# Fitting a Minibinder to PurS

How does a small protein grip a surface where charged side chains mingle with modest nonpolar ones? Water already satisfies the polar groups there, so a binder must offer a good substitute for the water it displaces. Our target is the phosphoribosylformylglycinamidine synthase subunit PurS from an Armatimonadota bacterium, and our binder has 76 residues.

Target sequence: MPKITIHVTPKQTILDAQGRTVQDALHSLGFVGADNVRIGRHIELNLPDTVDAATATSQAKAMCDKLLANPVTEDYRVEVQS

Starting binder: SRAERRAYEFIAEVKRASGGRVKGRLFYDAEQDYYEADFRYDGDDEDRKEIRRIAEKYGAKIEREMKNFVFPELSN

Co-folded model of the target and the binder:
């Protein structure tokens, strides 16, 4: 059963408001050196055993392109473990 | 895509050459638009030599001390 792990993060060129909020909070707690804080999502799912790794990767890309990631503001990385 | 297929076939050949012992993971990175393979195994030098030989056959870029094998997408 292929296991799909997906990480979705804001593009480096896009303002990450959540990351900035977290960075400011960290500074308030004394971690003043924390910089470039980025907040993303970790998504896991399984596909049926009838799906090979190449097909699983293509389907995962499609899931990201159609739903899981905003193509304008986010990048993603897909791992397929079969 | 051609890069995806090459990466998958590379992983499959490494697994076959090791009798199923050396298994790879396949990644796709949308920021860099490439496919990447890596392998988890117990550091056998013969495995590293065989993985390098097969990686060269499939045109992989070898990175991070033979831990990562990168297949960029070809684009216009």
């Amino acid at each position: 059963m292929p296991k799909i792990t997906i990480h979705v993060t804001p593009k480096q060129t896009i303002l990450d408001a959540q990351g900035r909020t977290v960075q400011d909070a960290l500074h308030s707690l004394g971690f003043v050196g924390a910089d470039n804080v980025r907040i993303g999502r970790h998504i896991e799912l399984n596909l049926p055993d009838t799906v090979d790794a190449a097909t699983a990767t293509s389907q995962a890309k499609a899931m990201c392109d159609k739903l899981l990631a905003n193509p304008v503001t986010e990048d993603y990385r897909v791992e397929v473990q079969s | 895509s051609r890069a995806e297929r090459r990466a998958y076939e590379f992983i499959a050949e490494v697994k076959r050459a090791s009798g199923g012992r050396v298994k790879g993971r396949l990644f796709y990175d949308a920021e860099q638009d490439y496919y990447e393979a890596d392998f988890r195994y117990d550091g056998d030098d013969e495995d590293r030599k065989e993985i390098r030989r097969i990686a060269e056959k499939y045109g992989a870029k070898i990175e991070r001390e033979m831990k990562n094998f990168v297949f960029p997408e070809l684009s216009n």

All structures and effects on binding described here come from computation, not from laboratory measurement. Each trial makes replacements in the current lead, the best design so far. We begin with a binder that cannot be placed reliably on the target.

## Trial 1: Glu4 to Ser, Phe27 to Ile, Tyr35 to Trp

Q: Do these replacements favour binding or disfavour it?

A: Neither, the prediction suggests. We shorten a side chain in the binder's first helix, remove a ring from its first strand and enlarge one on its second. Its placement stays uncertain, and we keep the starting design.

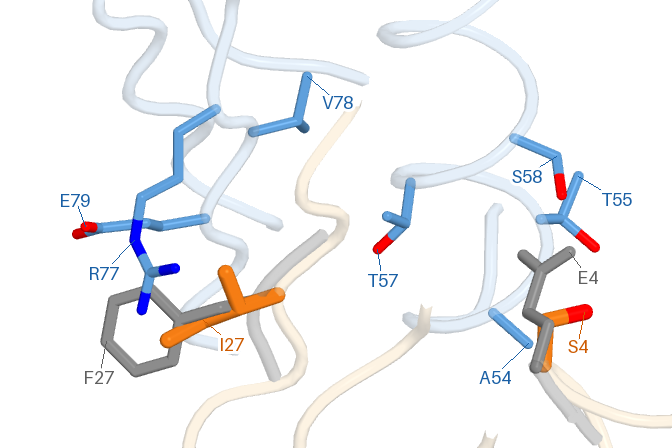
Phe27 to Ile and Glu4 to Ser, with old side chains gray, new ones orange, and target residues including Thr57, Arg77 and Glu79 blue. In every panel, a dashed line is a polar contact in that particular model; the text follows the consensus of the predictions, so the two can differ.

## Trial 2: Ala30 to Pro, Glu31 to Lys

Q: Choose one label for this pair: beneficial, detrimental, or neutral.

A: Detrimental, as modelled. Proline restricts the loop after the binder's first strand, and lysine reverses a charge there, but no dependable interface emerges.

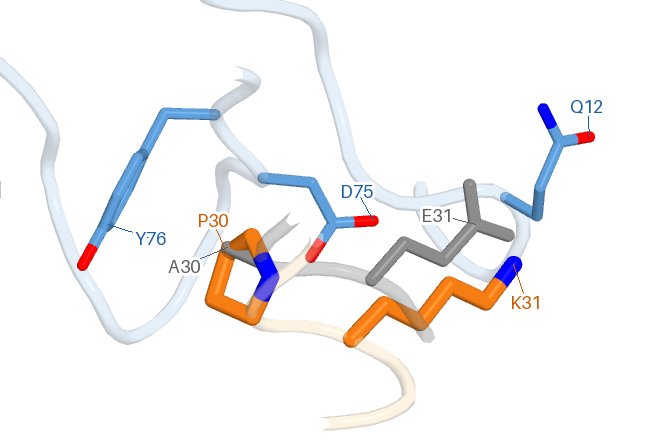
Glu31 to Lys and Ala30 to Pro, with target Gln12, Asp75 and Tyr76.

## Trial 3: Phe27 to Met, Glu31 to Ser

Q: Does this pair cost us anything in binding?

A: No apparent cost; the prediction holds about level. A flexible chain on the binder's strand and one less acid in its loop leave it unsettled, so neither is kept.

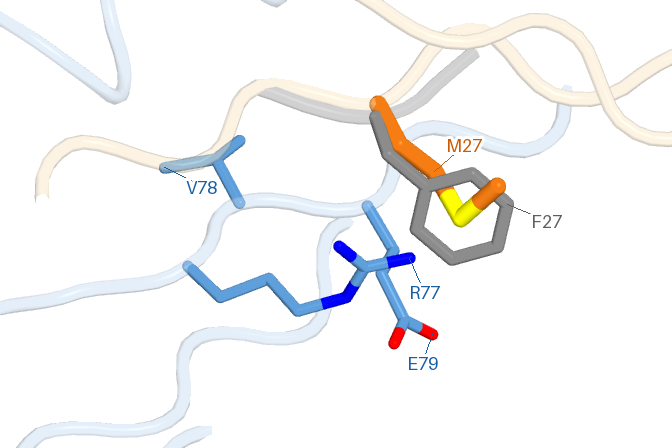
Phe27 to Met, with target Arg77, Val78 and Glu79.

## Trial 4: Tyr8 to Lys, Phe27 to Leu, Glu73 to Thr

Q: Is binding favoured or disfavoured here?

A: Disfavoured, by prediction. The binder gives up two aromatic rings and a loop acid. Without a trustworthy complex, we cannot say which matters.

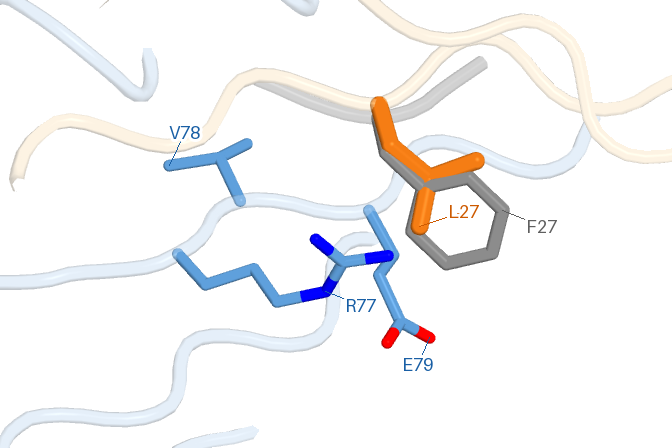
Phe27 to Leu, with target Arg77, Val78 and Glu79.

## Trial 5: Tyr8 to Asn, Arg25 to Leu, Glu36 to Ser

Q: Which label fits: beneficial, detrimental, or neutral?

A: Detrimental in the computation. The binder's first helix loses a ring and two strands each lose a charge, with no reliable contacts to explain the decline.

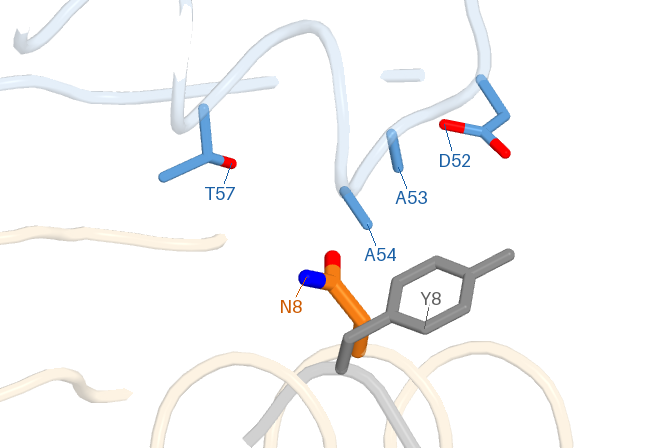
Tyr8 to Asn, with target Asp52, Ala53, Ala54 and Thr57.

## Trial 6: Tyr8 to Lys, Tyr28 to Met

Q: Does replacing these tyrosines cost us binding?

A: Yes, predicted binding drops. Flexible chains may offer poorer packing surfaces than rigid rings, though that is conjecture while the binder's position is unresolved.

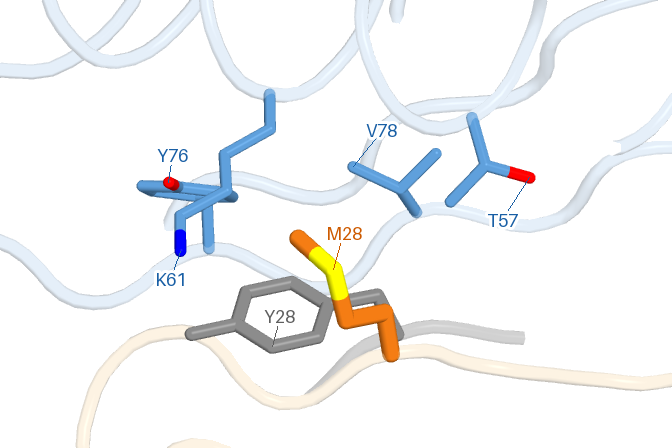
Tyr28 to Met, with target Thr57, Lys61, Tyr76 and Val78.

## Trial 7: Phe27 to Asn, Glu36 to Lys

Q: Does this combination favour binding or disfavour it?

A: It is predicted to disfavour it. One binder strand becomes more polar and the other has a charge reversed, yet we still have no credible interface to inspect.

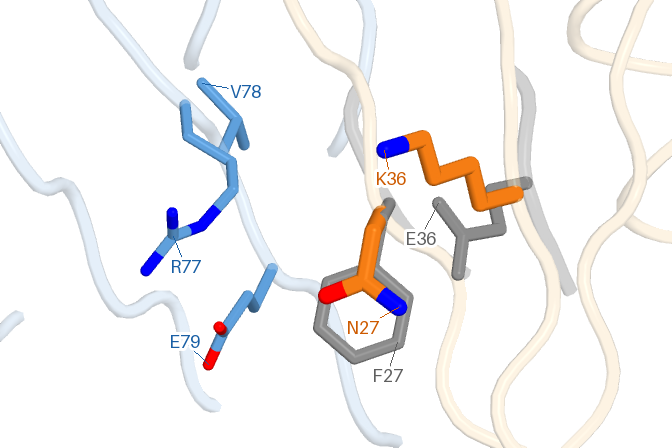
Phe27 to Asn and Glu36 to Lys, with target Arg77, Val78 and Glu79.

## Trial 8: Arg25 to Glu, Tyr35 to Trp

Q: Would you call this pair beneficial, detrimental, or neutral?

A: Detrimental, as computed. A charge reversal and a bulkier ring on the binder's strands bring no definite docking, so the cause stays open.

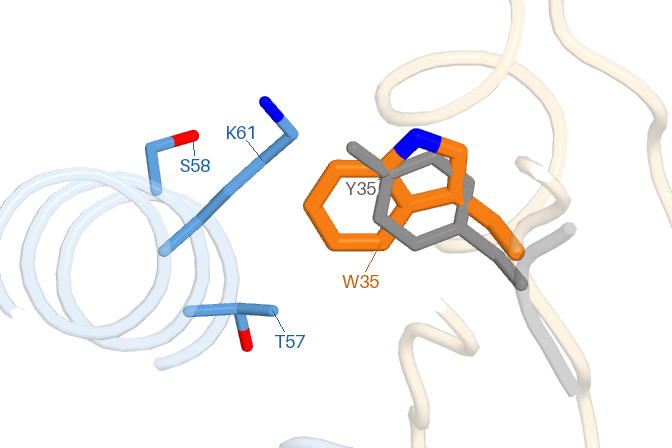
Tyr35 to Trp, with target Thr57, Ser58 and Lys61.

## Trial 9: Asp29 to Ser, Ala30 to Leu

Q: Do we pay for these replacements in binding?

A: Yes, modelled binding weakens. The binder loses an acid and gains nonpolar bulk where its first strand becomes a loop. Its contacts remain too uncertain to interpret.

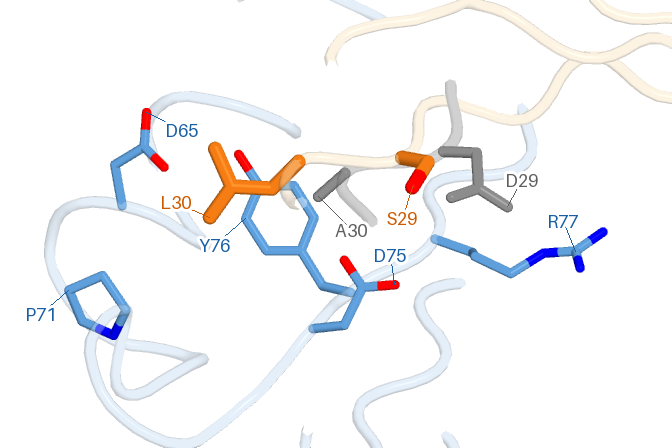
Ala30 to Leu and Asp29 to Ser, with target residues including Asp75, Tyr76 and Arg77.

## Trial 10: Glu4 to Val, Tyr28 to Arg

Q: Do these replacements work for binding or against it?

A: Against it, says the prediction. Both shift the binder's charge in the positive direction without settling its position. The starting design remains the current lead.

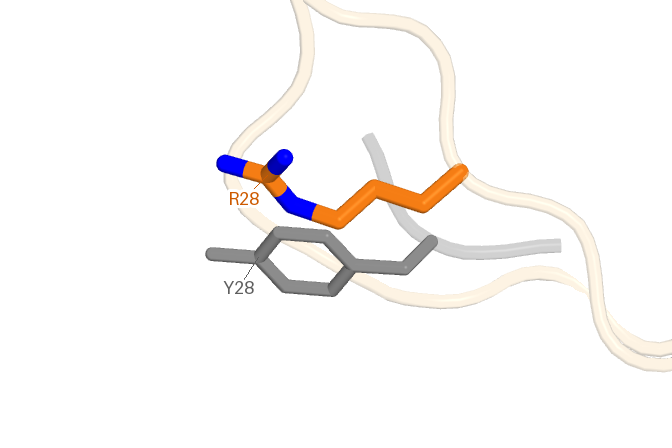
Tyr28 to Arg, with the old binder laid onto the new pose and no target residue near enough to draw.

## Trial 11: Leu26 to Arg, Ala30 to Ser

Q: Choose a label: beneficial, detrimental, or neutral.

A: Beneficial, by a large predicted margin. Where we had no reliable placement, the binder's first strand now pairs with a target strand. Binder Arg26 packs against target Val80, their backbones hydrogen-bonded, and also bonds to target Thr57 and the Ala53 backbone. Binder Ser30 hydrogen-bonds to target Asp75 and rests against Tyr76, pairing with its backbone.

Unlike leucine and alanine, both new side chains can donate hydrogen bonds, which may help fasten the strand's ends. We cannot divide the credit, and both enter the current lead.

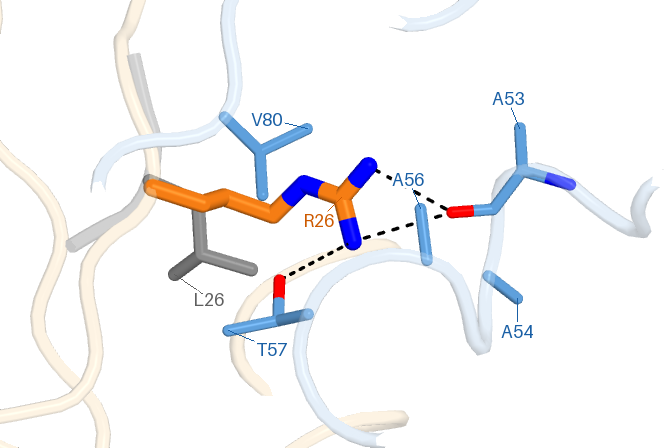
Leu26 to Arg, with target residues including Ala53, Thr57 and Val80.

## Trial 12: Glu4 to Pro, Arg25 to Lys

Q: Does this pair cost us anything at the target?

A: Yes, a great deal of predicted binding. In the current lead, binder Glu4 lies against the target helix and hydrogen-bonds to Thr57 and Ser58, while binder Arg25 forms a salt bridge with target Glu79. After the replacements, the placement becomes unreliable. Proline cannot reproduce glutamate's side-chain bonds, and lysine has a shorter reach than arginine; either might matter in this particular design.

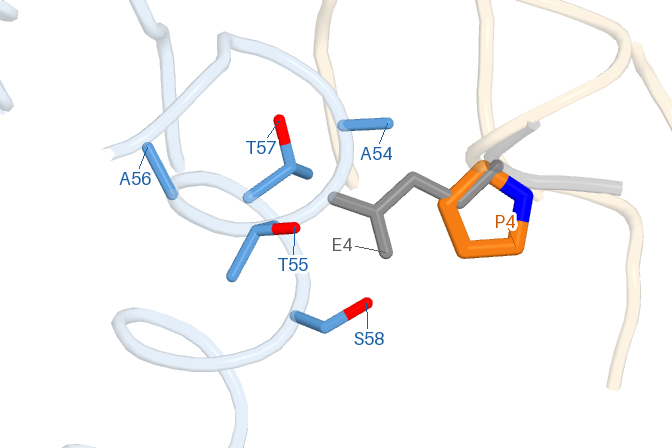
Glu4 to Pro, with target residues Ala54 through Ser58.

## Trial 13: Arg26 to Leu, Ser30 to Pro

Q: Do these replacements favour binding or disfavour it?

A: They strongly disfavour it in the model, and the defined interface disappears. Binder Leu26 cannot make arginine's hydrogen bonds to the target helix. Binder Pro30 has neither a hydroxyl nor a backbone NH, which plausibly spoils the fit to target Asp75 and Tyr76. We discard the pair.

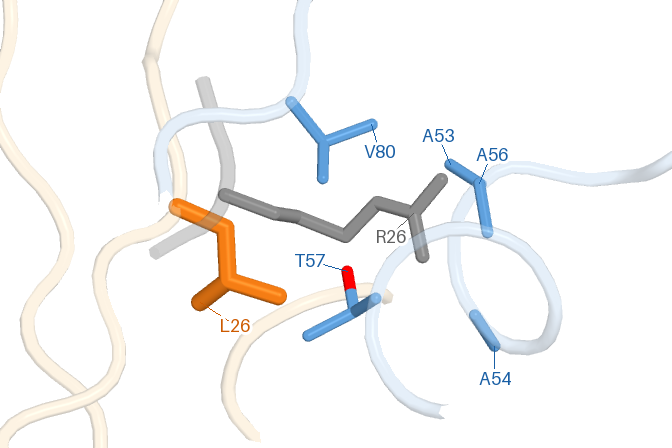
Arg26 to Leu, with target residues including Ala53, Thr57 and Val80.

## Trial 14: Glu4 to Pro, Tyr8 to Trp, Arg26 to Leu

Q: Is this trio beneficial, detrimental, or neutral?

A: Beneficial, as predicted, and it becomes the current lead. Binder Tyr8 touched only target Ala53 and Ala54. Trp8 keeps those contacts, extends to Val80 and Ser82, and hydrogen-bonds to Thr57 and the Ala53 backbone. Binder Pro4 gives up glutamate's hydrogen bonds but rests on target Thr57, binder Leu26 retains only the backbone pairing with Val80, and binder Arg5 now meets target Ala54.

Notice that Pro4 and Leu26 each appeared in a heavy loss. Tryptophan's larger ring system may make the difference by taking over Arg26's partners, although no variant tests it alone.

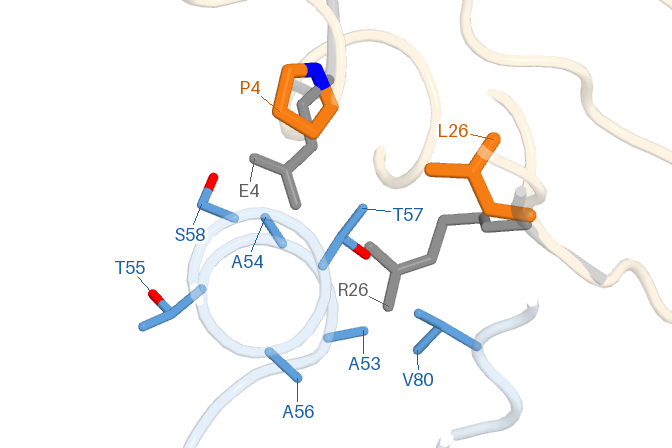
Glu4 to Pro and Arg26 to Leu, with target residues Ala53 through Ser58 and Val80.

## Trial 15: Glu9 to Arg, Arg25 to Lys, Gly43 to Pro

Q: Is there a cost in binding here?

A: No cost to speak of; predicted binding holds. Like arginine, binder Lys25 forms a salt bridge with target Glu79 and touches Gln81, and it also packs against Glu79. Either positive residue seems adequate here. Binder positions 9 and 43 make no lasting target contact before or after. The current lead is unchanged.

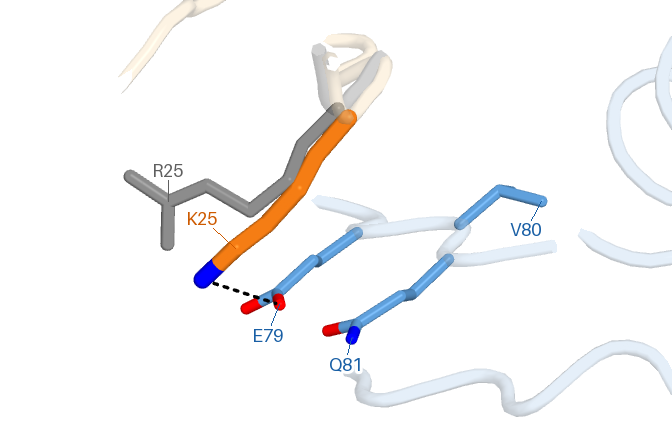
Arg25 to Lys, with target Glu79, Val80 and Gln81.

## Trial 16: Glu9 to Arg, Glu56 to Arg

Q: Do these charge reversals favour binding or disfavour it?

A: They favour it in the prediction, and both are carried forward. Contacts do not explain why: these positions, on the binder's first and second helices, have no persistent target partner as glutamate or arginine. An effect on overall charge or the binder's own fold is possible.

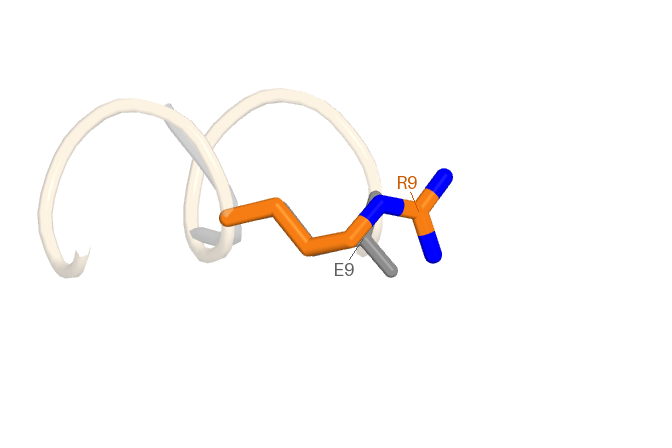
Glu9 to Arg, with no target residue near enough to draw.

## Trial 17: Pro4 to Met, Phe27 to Leu, Ser30 to Asp

Q: Pick one label: beneficial, detrimental, or neutral.

A: Detrimental to modelled binding. Binder Asp30 keeps the backbone pairing with target Tyr76, but puts a negative charge beside Asp75, where serine offered a hydrogen bond. Binder Leu27 still touches target Glu79 but loses phenylalanine's contact with Arg77, while binder Met4 reaches Ala54 as well as Thr57.

Elsewhere, binder Trp8 loses its bond to target Ala53 and its contact with Ala54, binder Tyr35 trades Thr57 for a hydrogen bond to Lys61, and binder Asp29 gains packing against Arg77. Repulsion between the acids is a reasonable suspect, but it is not isolated.

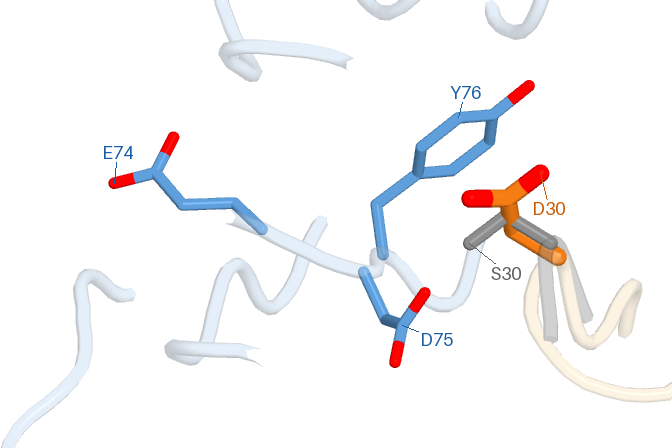
Ser30 to Asp, with target Glu74, Asp75 and Tyr76.

## Trial 18: Pro4 to Phe, Tyr28 to Asp, Glu31 to Tyr

Q: Do these replacements cost us any binding?

A: Yes, the predicted loss is large, and the binder no longer docks convincingly. Binder Tyr28 lay against target Lys61 and Tyr76 while pairing with the Val78 backbone; a short acid probably cannot fill that space. Phenylalanine may also crowd the spot where binder Pro4 met target Thr57. Removing binder Glu31's charge from beside target Asp75 looks helpful, yet does not rescue the combination.

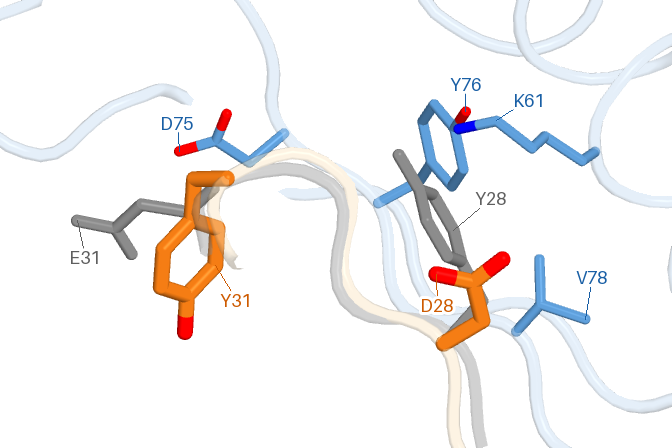
Tyr28 to Asp and Glu31 to Tyr, with target Lys61, Asp75, Tyr76 and Val78.

## Trial 19: Leu26 to Phe, Tyr28 to Phe, Glu31 to Lys

Q: Does this set favour binding or disfavour it?

A: It sharply disfavours predicted binding. Binder Phe26 still pairs with target Val80 and adds contact with Thr57, and binder Phe28 keeps tyrosine's partners. Binder Lys31 touches target Asp75 without glutamate's like charge, but binder Ser30 loses its hydrogen bond to that aspartate. This loss may contribute, although the contacts hardly explain so large a decline.

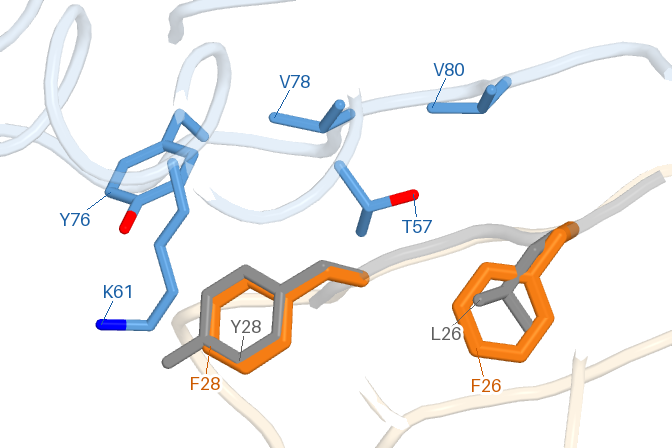
Tyr28 to Phe and Leu26 to Phe, with target Thr57, Lys61, Tyr76, Val78 and Val80.

## What this target wants from a binder

The best design comes from trial 16 and is predicted to bind far better than the start, through a confidently modelled interface. It carries Glu4 to Pro, Tyr8 to Trp, Glu9 to Arg, Ala30 to Ser and Glu56 to Arg, with position 26 back at leucine.

Final binder: SRAPRRAWRFIAEVKRASGGRVKGRLFYDSEQDYYEADFRYDGDDEDRKEIRRIARKYGAKIEREMKNFVFPELSN

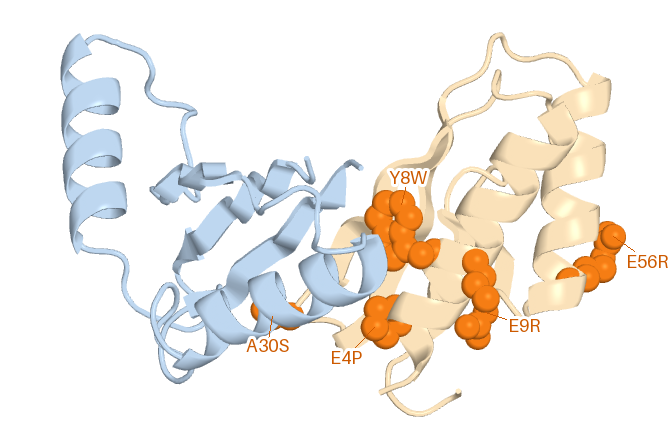
The whole final complex, with the target pale blue, the binder pale orange, and side chains that differ from the start as orange spheres.

The predictions favour strand pairing, with the backbones of binder positions 26, 28 and 30 bonded to target Val80, Val78 and Tyr76. Along that stretch, they favour a small hydrogen-bond donor, Ser30, facing target Asp75, and retain aromatic Phe27 against target Arg77 and Glu79 and Tyr28 against target Lys61 and Tyr76. Complementary charges complete this face: a positive binder residue at 25 meets target Glu79, and binder Asp29 and Glu36 meet target Arg77.

At the target helix, the favoured designs offer hydrogen bonds to Ala53 and Thr57, from binder Arg26 or, in the best design, from Trp8, with binder Pro4, Arg5 and Tyr35 packing nearby. Arginines at binder positions 9 and 56 are favoured together, for reasons the contacts leave unclear.

The predictions discourage combinations that put proline or an acid at binder position 30, replace Tyr28, or bring phenylalanine to 26. Each warning comes from replacements made in groups, so always judge a side chain together with its neighbours.